The target was an LLM class flavin-dependent oxidoreductase from Nocardia.

Target sequence: MTDPRPIGLGWVHPEASAPDWDMAQVRRLASRLGYRLVWAPETSWIPLPDQVRESGAEAVIAPSTAHFDPLTLNAVMMVADVETVLPRLSFARWTTRSPSERNR

Starting minibinder sequence: MDKKLLEYALKNFEAFQELEKALLEAIKEGKLEEDDEVIFNDPNVTREDYANLLKSEKALEAAVKANEISLEHLKYLKELAKQ

Nothing was measured here: the structures and outcomes alike came from computational prediction.

The first step was Val38Glu, in the binder's strand. Val38 formed backbone hydrogen bonds with target Arg88 and Ser90 and rested against Leu89. The variant ranked far lower than the starting design, which remained the running best. It could not be placed on the target with confidence. Glutamate has the same backbone groups as valine, so the likely problem was its side chain, which would bring a charge against a leucine and is less inclined to form a strand.

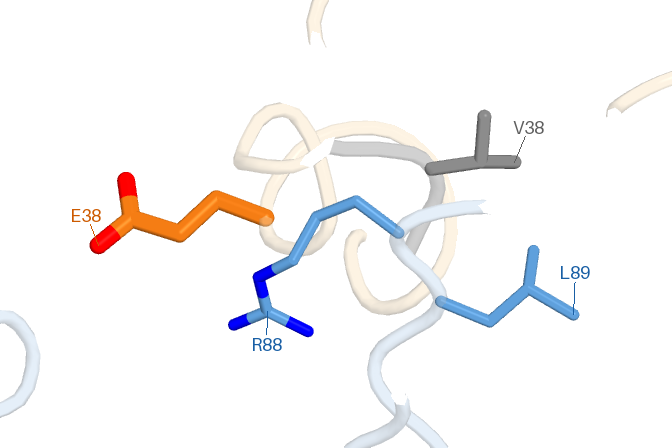
Val38Glu laid onto the earlier design's pose, with the old side chain gray, the new one orange and target Arg88 and Leu89 blue. The close-ups each come from a single predicted structure, whose polar contacts are dashed; the text goes by what most predictions agree on, which may be fewer bonds.

The next step combined Met1Glu and Ile27Ala. Met1 lay against target Leu71, while Ile27, in the binder's first helix, only grazed target Leu86. The pair was predicted to be severely damaging and was dropped. No reliable binding arrangement emerged. Losing nonpolar cover over either leucine, or weakening the binder's own packing, could have been responsible, but neither substitution was tested alone.

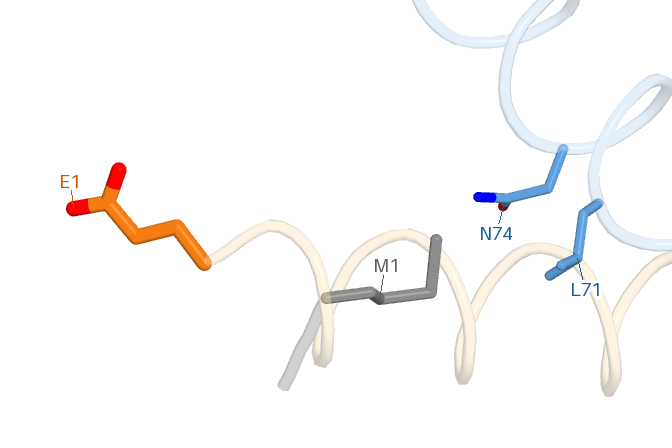
Met1Glu laid onto the earlier design's pose, beside target Leu71 and Asn74.

Asp35Gln altered a binder loop residue that brushed target Arg32 and Arg88. It was predicted to be tolerated, leaving the running best in place. Gln35 kept only a faint contact with Arg88, suggesting that the negative charge had contributed little despite the nearby arginines.

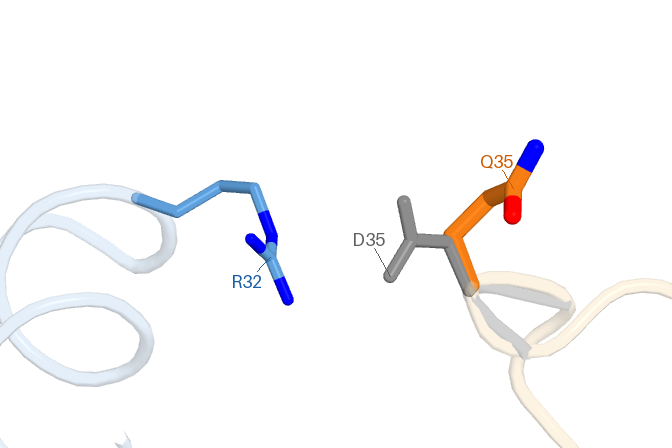
Asp35Gln shown with target Arg32.

In the binder's third helix, Lys78Gln replaced a lysine that leaned on target Thr96. The variant ranked about level with the running best and was not kept. Gln78 retained that contact and added a hydrogen bond to the backbone of target Thr95. Such a bond may bring little when both partners could otherwise bond with water.

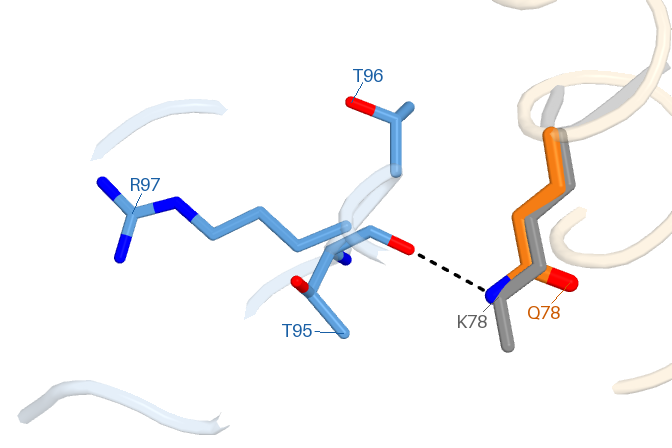
Lys78Gln beside target Thr95, Thr96 and Arg97.

Phe16Asn and His73Arg came together. Phe16, in the first helix, sat among target Leu73, Met77 and Phe91, and His73, in the third, met target Trp94. This step was predicted to diminish binding and was set aside. Asn16 reached only Phe91, whereas Arg73 kept Trp94 and gained a hydrogen bond to target Asn74. A small polar amide probably filled the hydrophobic patch poorly, although the arginine could also have carried a cost.

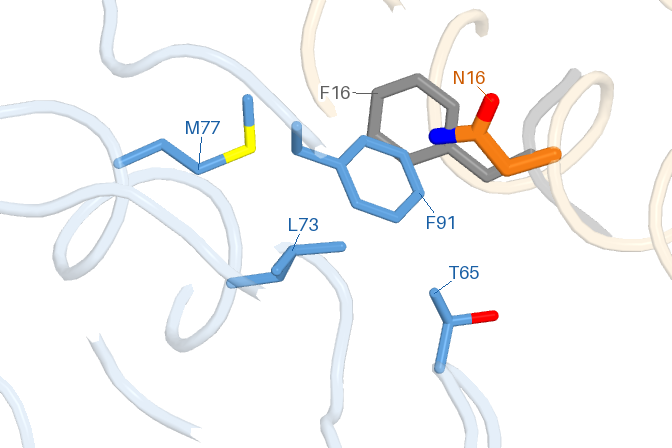
Phe16Asn among target Thr65, Leu73, Met77 and Phe91.

Near the end of the third helix, Ala81Gly removed the methyl group from a residue touching target Thr96. The substitution was predicted to be harmless, though it was not adopted. Gly81 had no consistent contact with the target, so this peripheral packing appeared dispensable.

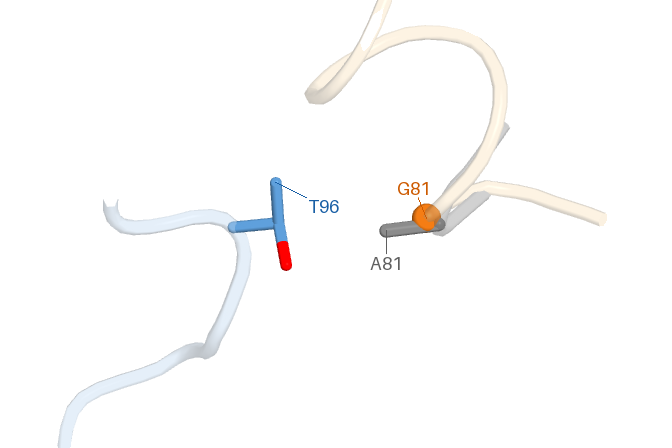
Ala81Gly next to target Thr96.

Leu23Gln was then paired with Asp35Val. From the first helix, Leu23 pressed against target Pro87 and Leu89, while Asp35 lightly touched target Arg32 and Arg88. The result ranked far lower, and the running best stood. The prediction gave no dependable placement for the binder. Since position 35 had already accepted the loss of its charge, a polar glutamine against nonpolar target residues was the likelier cause, though valine might have strained the loop.

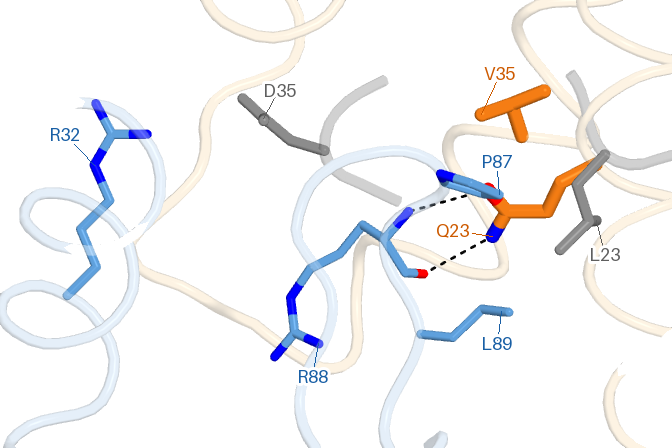
Leu23Gln and Asp35Val with target Arg32, Pro87, Arg88 and Leu89.

Asn12Thr changed a first-helix residue lying against target Trp94. It was predicted to be advantageous, and the variant became the running best. Thr12 touched the same tryptophan, while binder Leu74 lost its contact with target Thr95. Threonine's methyl group may have suited the aromatic ring better than an amide did, but the contacts alone did not explain the gain.

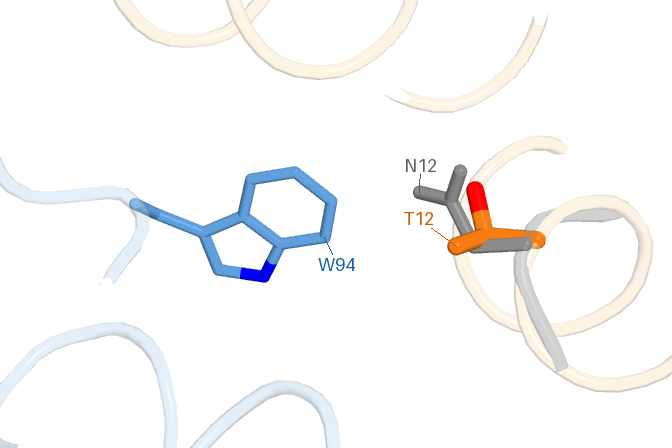
Asn12Thr beside target Trp94.

With Thr12 in place, Glu34Asp shortened a loop side chain that rested on target Leu86. The ranking hardly moved, and glutamate stayed. Asp34 still reached Leu86 and carried the same charge, so the extra length seemed unimportant.

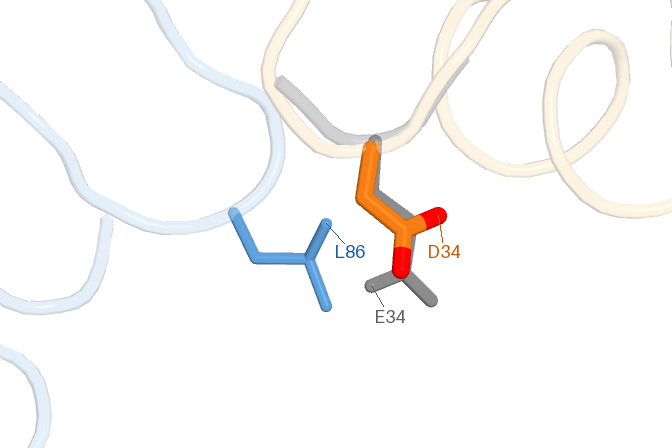
Glu34Asp next to target Leu86.

Asp35Ser returned to the aspartate at the fringe of target Arg32 and Arg88. Serine was predicted to be tolerated but was not carried forward. Like glutamine, it only skimmed Arg88, supporting the view that this loop position did little at the interface.

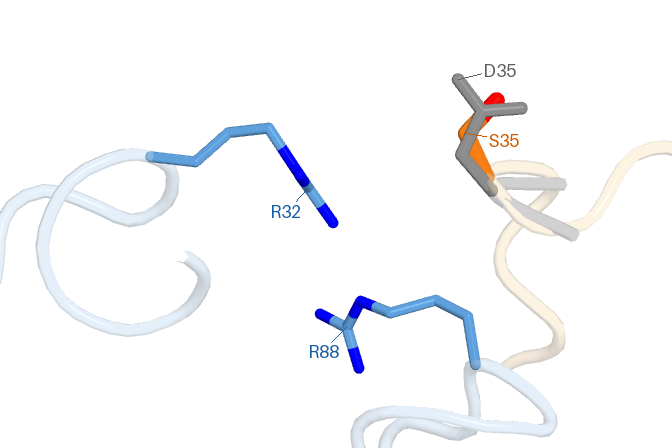
Asp35Ser with target Arg32 and Arg88.

Leu10Pro replaced a first-helix leucine that packed against target Pro70. This substitution was predicted to be harmful and was discarded. Pro10 made only marginal contact with Pro70. Proline has less reach than leucine and lacks the backbone NH needed for helical hydrogen bonding, so both the packing and the helix may have suffered.

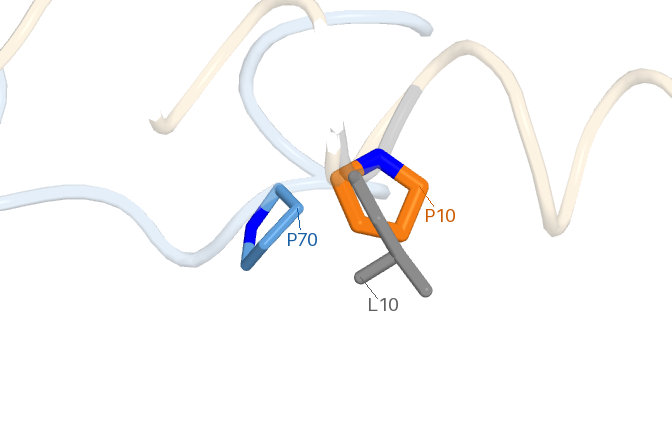
Leu10Pro shown with target Pro70.

In the loop following the binder's strand, Asn41His changed a residue that hydrogen bonded to the backbone of target Ala92 and touched Trp94. The variant ranked higher and took over as the running best. His41 preserved those interactions, added packing with target Met77, Phe91 and Ala92, and hydrogen bonded to Trp94. Elsewhere, binder Leu23 slipped away from target Leu89. The imidazole ring may have helped by offering a broader surface while remaining polar, though no single new contact was shown to matter.

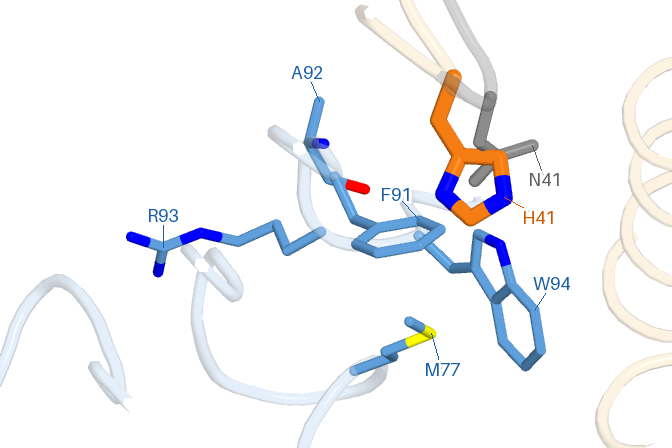
Asn41His among target Met77, Phe91, Ala92, Arg93 and Trp94.

Next came Phe40Ile, at a strand residue that paired its backbone with target Ser90 and Ala92 and lay against Phe91. It was predicted to be harmless, and the running best kept phenylalanine. Ile40 made the same contacts, suggesting that a nonpolar, strand-favoring residue sufficed. Binder Leu23 regained target Leu89, while His41 lost its packing with target Met77 and Phe91 and its bond to Ala92. Those shifts either offset each other or mattered little.

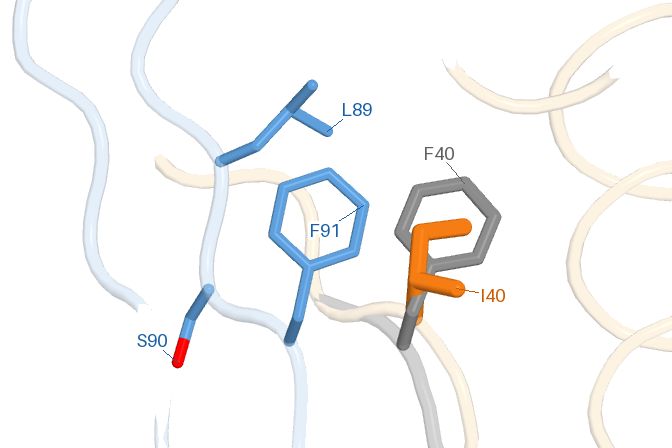
Phe40Ile beside target Leu89, Ser90 and Phe91.

Ala9Ile and Leu74Asn were introduced in one step. Ala9, in the first helix, touched target Asn74, and the binder's Leu74, in the third, touched target Trp94. Together they were predicted to boost binding, and both entered the running best. Ile9 spread across target Pro70, Leu71 and Asn74. The binder's new Asn74 packed with target Trp94 and Thr95 and hydrogen bonded to the threonine's backbone and side chain.

Other contacts shifted too: binder Leu23, Ser70 and Lys78 picked up target Leu89, Trp94 and Thr95, respectively, while binder Leu6, Phe16 and Gln17 lost their respective links to target Leu71, Met77 and Thr65. Fuller nonpolar packing at position 9 and a polar match at position 74 were both plausible, but their contributions could not be separated.

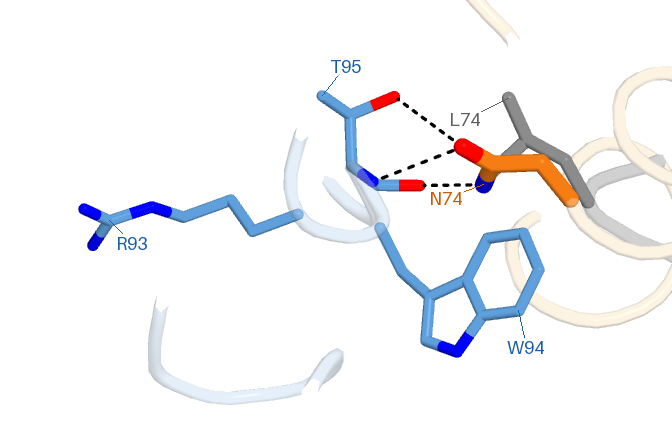
Leu74Asn with target Arg93, Trp94 and Thr95.

Asn74Gln lengthened the binder amide that bonded to target Thr95 and lay against Trp94. The variant ranked much the same, so asparagine remained. Gln74 kept only the Trp94 contact. Losing the hydrogen bonds at no evident cost hinted that Ile9 had mattered more in the preceding step, without proving it.

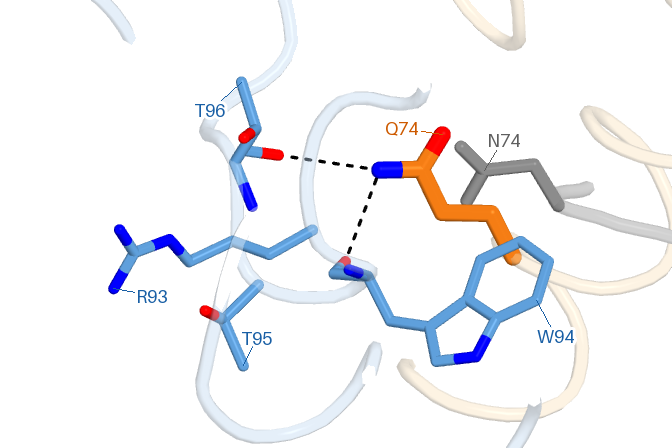
Binder Asn74Gln beside target Arg93, Trp94, Thr95 and Thr96.

Glu37Val was combined with His41Asn. Loop residue Glu37 touched target Arg88 and Ser90 and formed a salt bridge with the arginine, but also sat near the like charge of target Glu83. His41 by now packed with target Met77, Ala92 and Trp94 and bonded to the backbone of Ala92 and Arg93. The pair was predicted to be tolerated and was not retained.

Val37 touched only Arg88, Asn41 kept the histidine's contacts except Met77, and binder Leu23 lost target Leu89. Relief of charge repulsion might have offset the loss of the salt bridge and the ring, or histidine might have mattered less in this background.

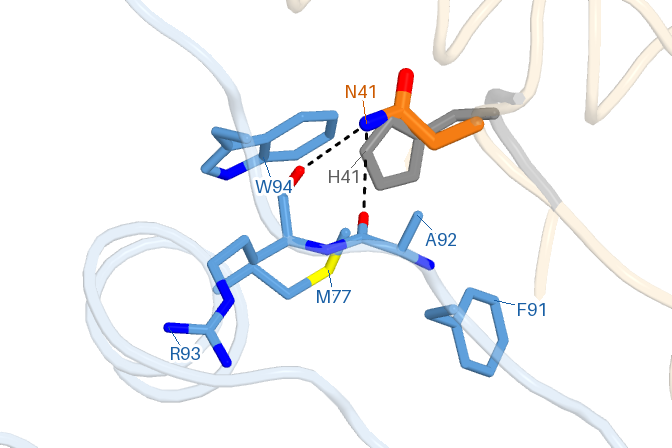
His41Asn among target Met77, Phe91, Ala92, Arg93 and Trp94.

Ile39Met changed a strand residue that scarcely reached target Ser90. It ranked neither clearly higher nor lower, and isoleucine stayed. Met39 made the same glancing contact, suggesting that the target asked little of this side chain.

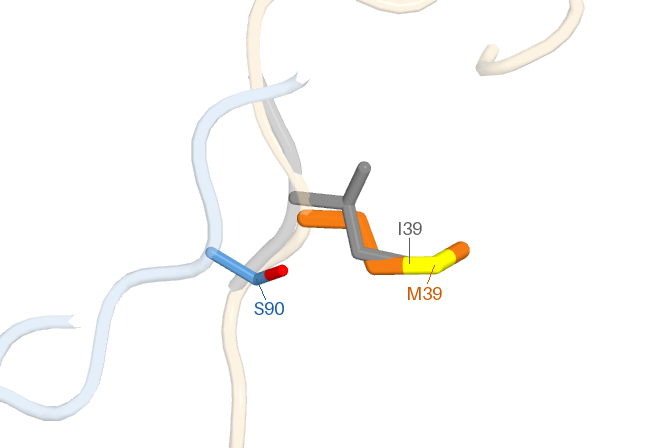
Ile39Met next to target Ser90.

The best design overall carried Ala9Ile, Asn12Thr, Asn41His and Leu74Asn. It ranked far higher than the starting design, and its interface was predicted with confidence.

Final sequence: MDKKLLEYILKTFEAFQELEKALLEAIKEGKLEEDDEVIFHDPNVTREDYANLLKSEKALEAAVKANEISLEHNKYLKELAKQ

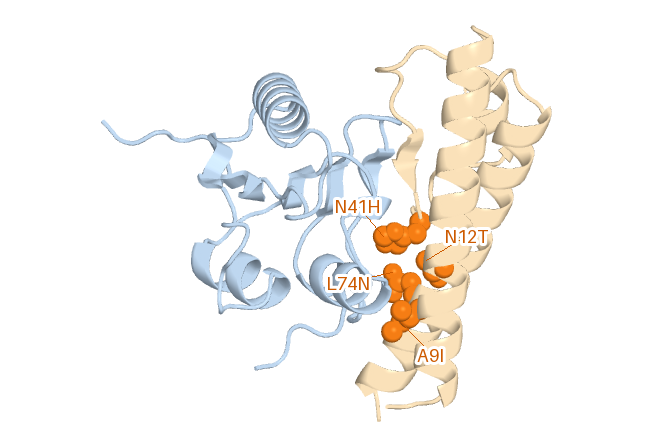
The final complex, with the target pale blue, the binder pale orange and side chains that differ from the start as orange spheres.

For this target, the predictions favored a binder strand paired with the backbone of target Arg88 to Ala92, with valine at binder position 38 and a nonpolar residue, phenylalanine or isoleucine, at 40. They also favored a hydrophobic face on the first helix: Ile9, Leu10, Phe13 and Phe16 over the target surface around Pro70, Leu73 and Phe91, and Leu23 and Leu24 around target Pro87. Binder Glu20 hydrogen bonded to target Thr65, although it, Phe13 and Leu24 were never varied.

Around target Trp94, the preferred design placed His41, which offered both packing and hydrogen bonding, along with His73, Leu77 and an amide at binder position 74. Threonine was favored at position 12, though it was not among the final contacts. Binder positions 34, 35, 39, 78 and 81 accepted the single substitutions tried. The predictions argued against a negative charge at 38 and proline at 10 and, less certainly because the substitutions came in pairs, against polar residues at 1, 16 and 23.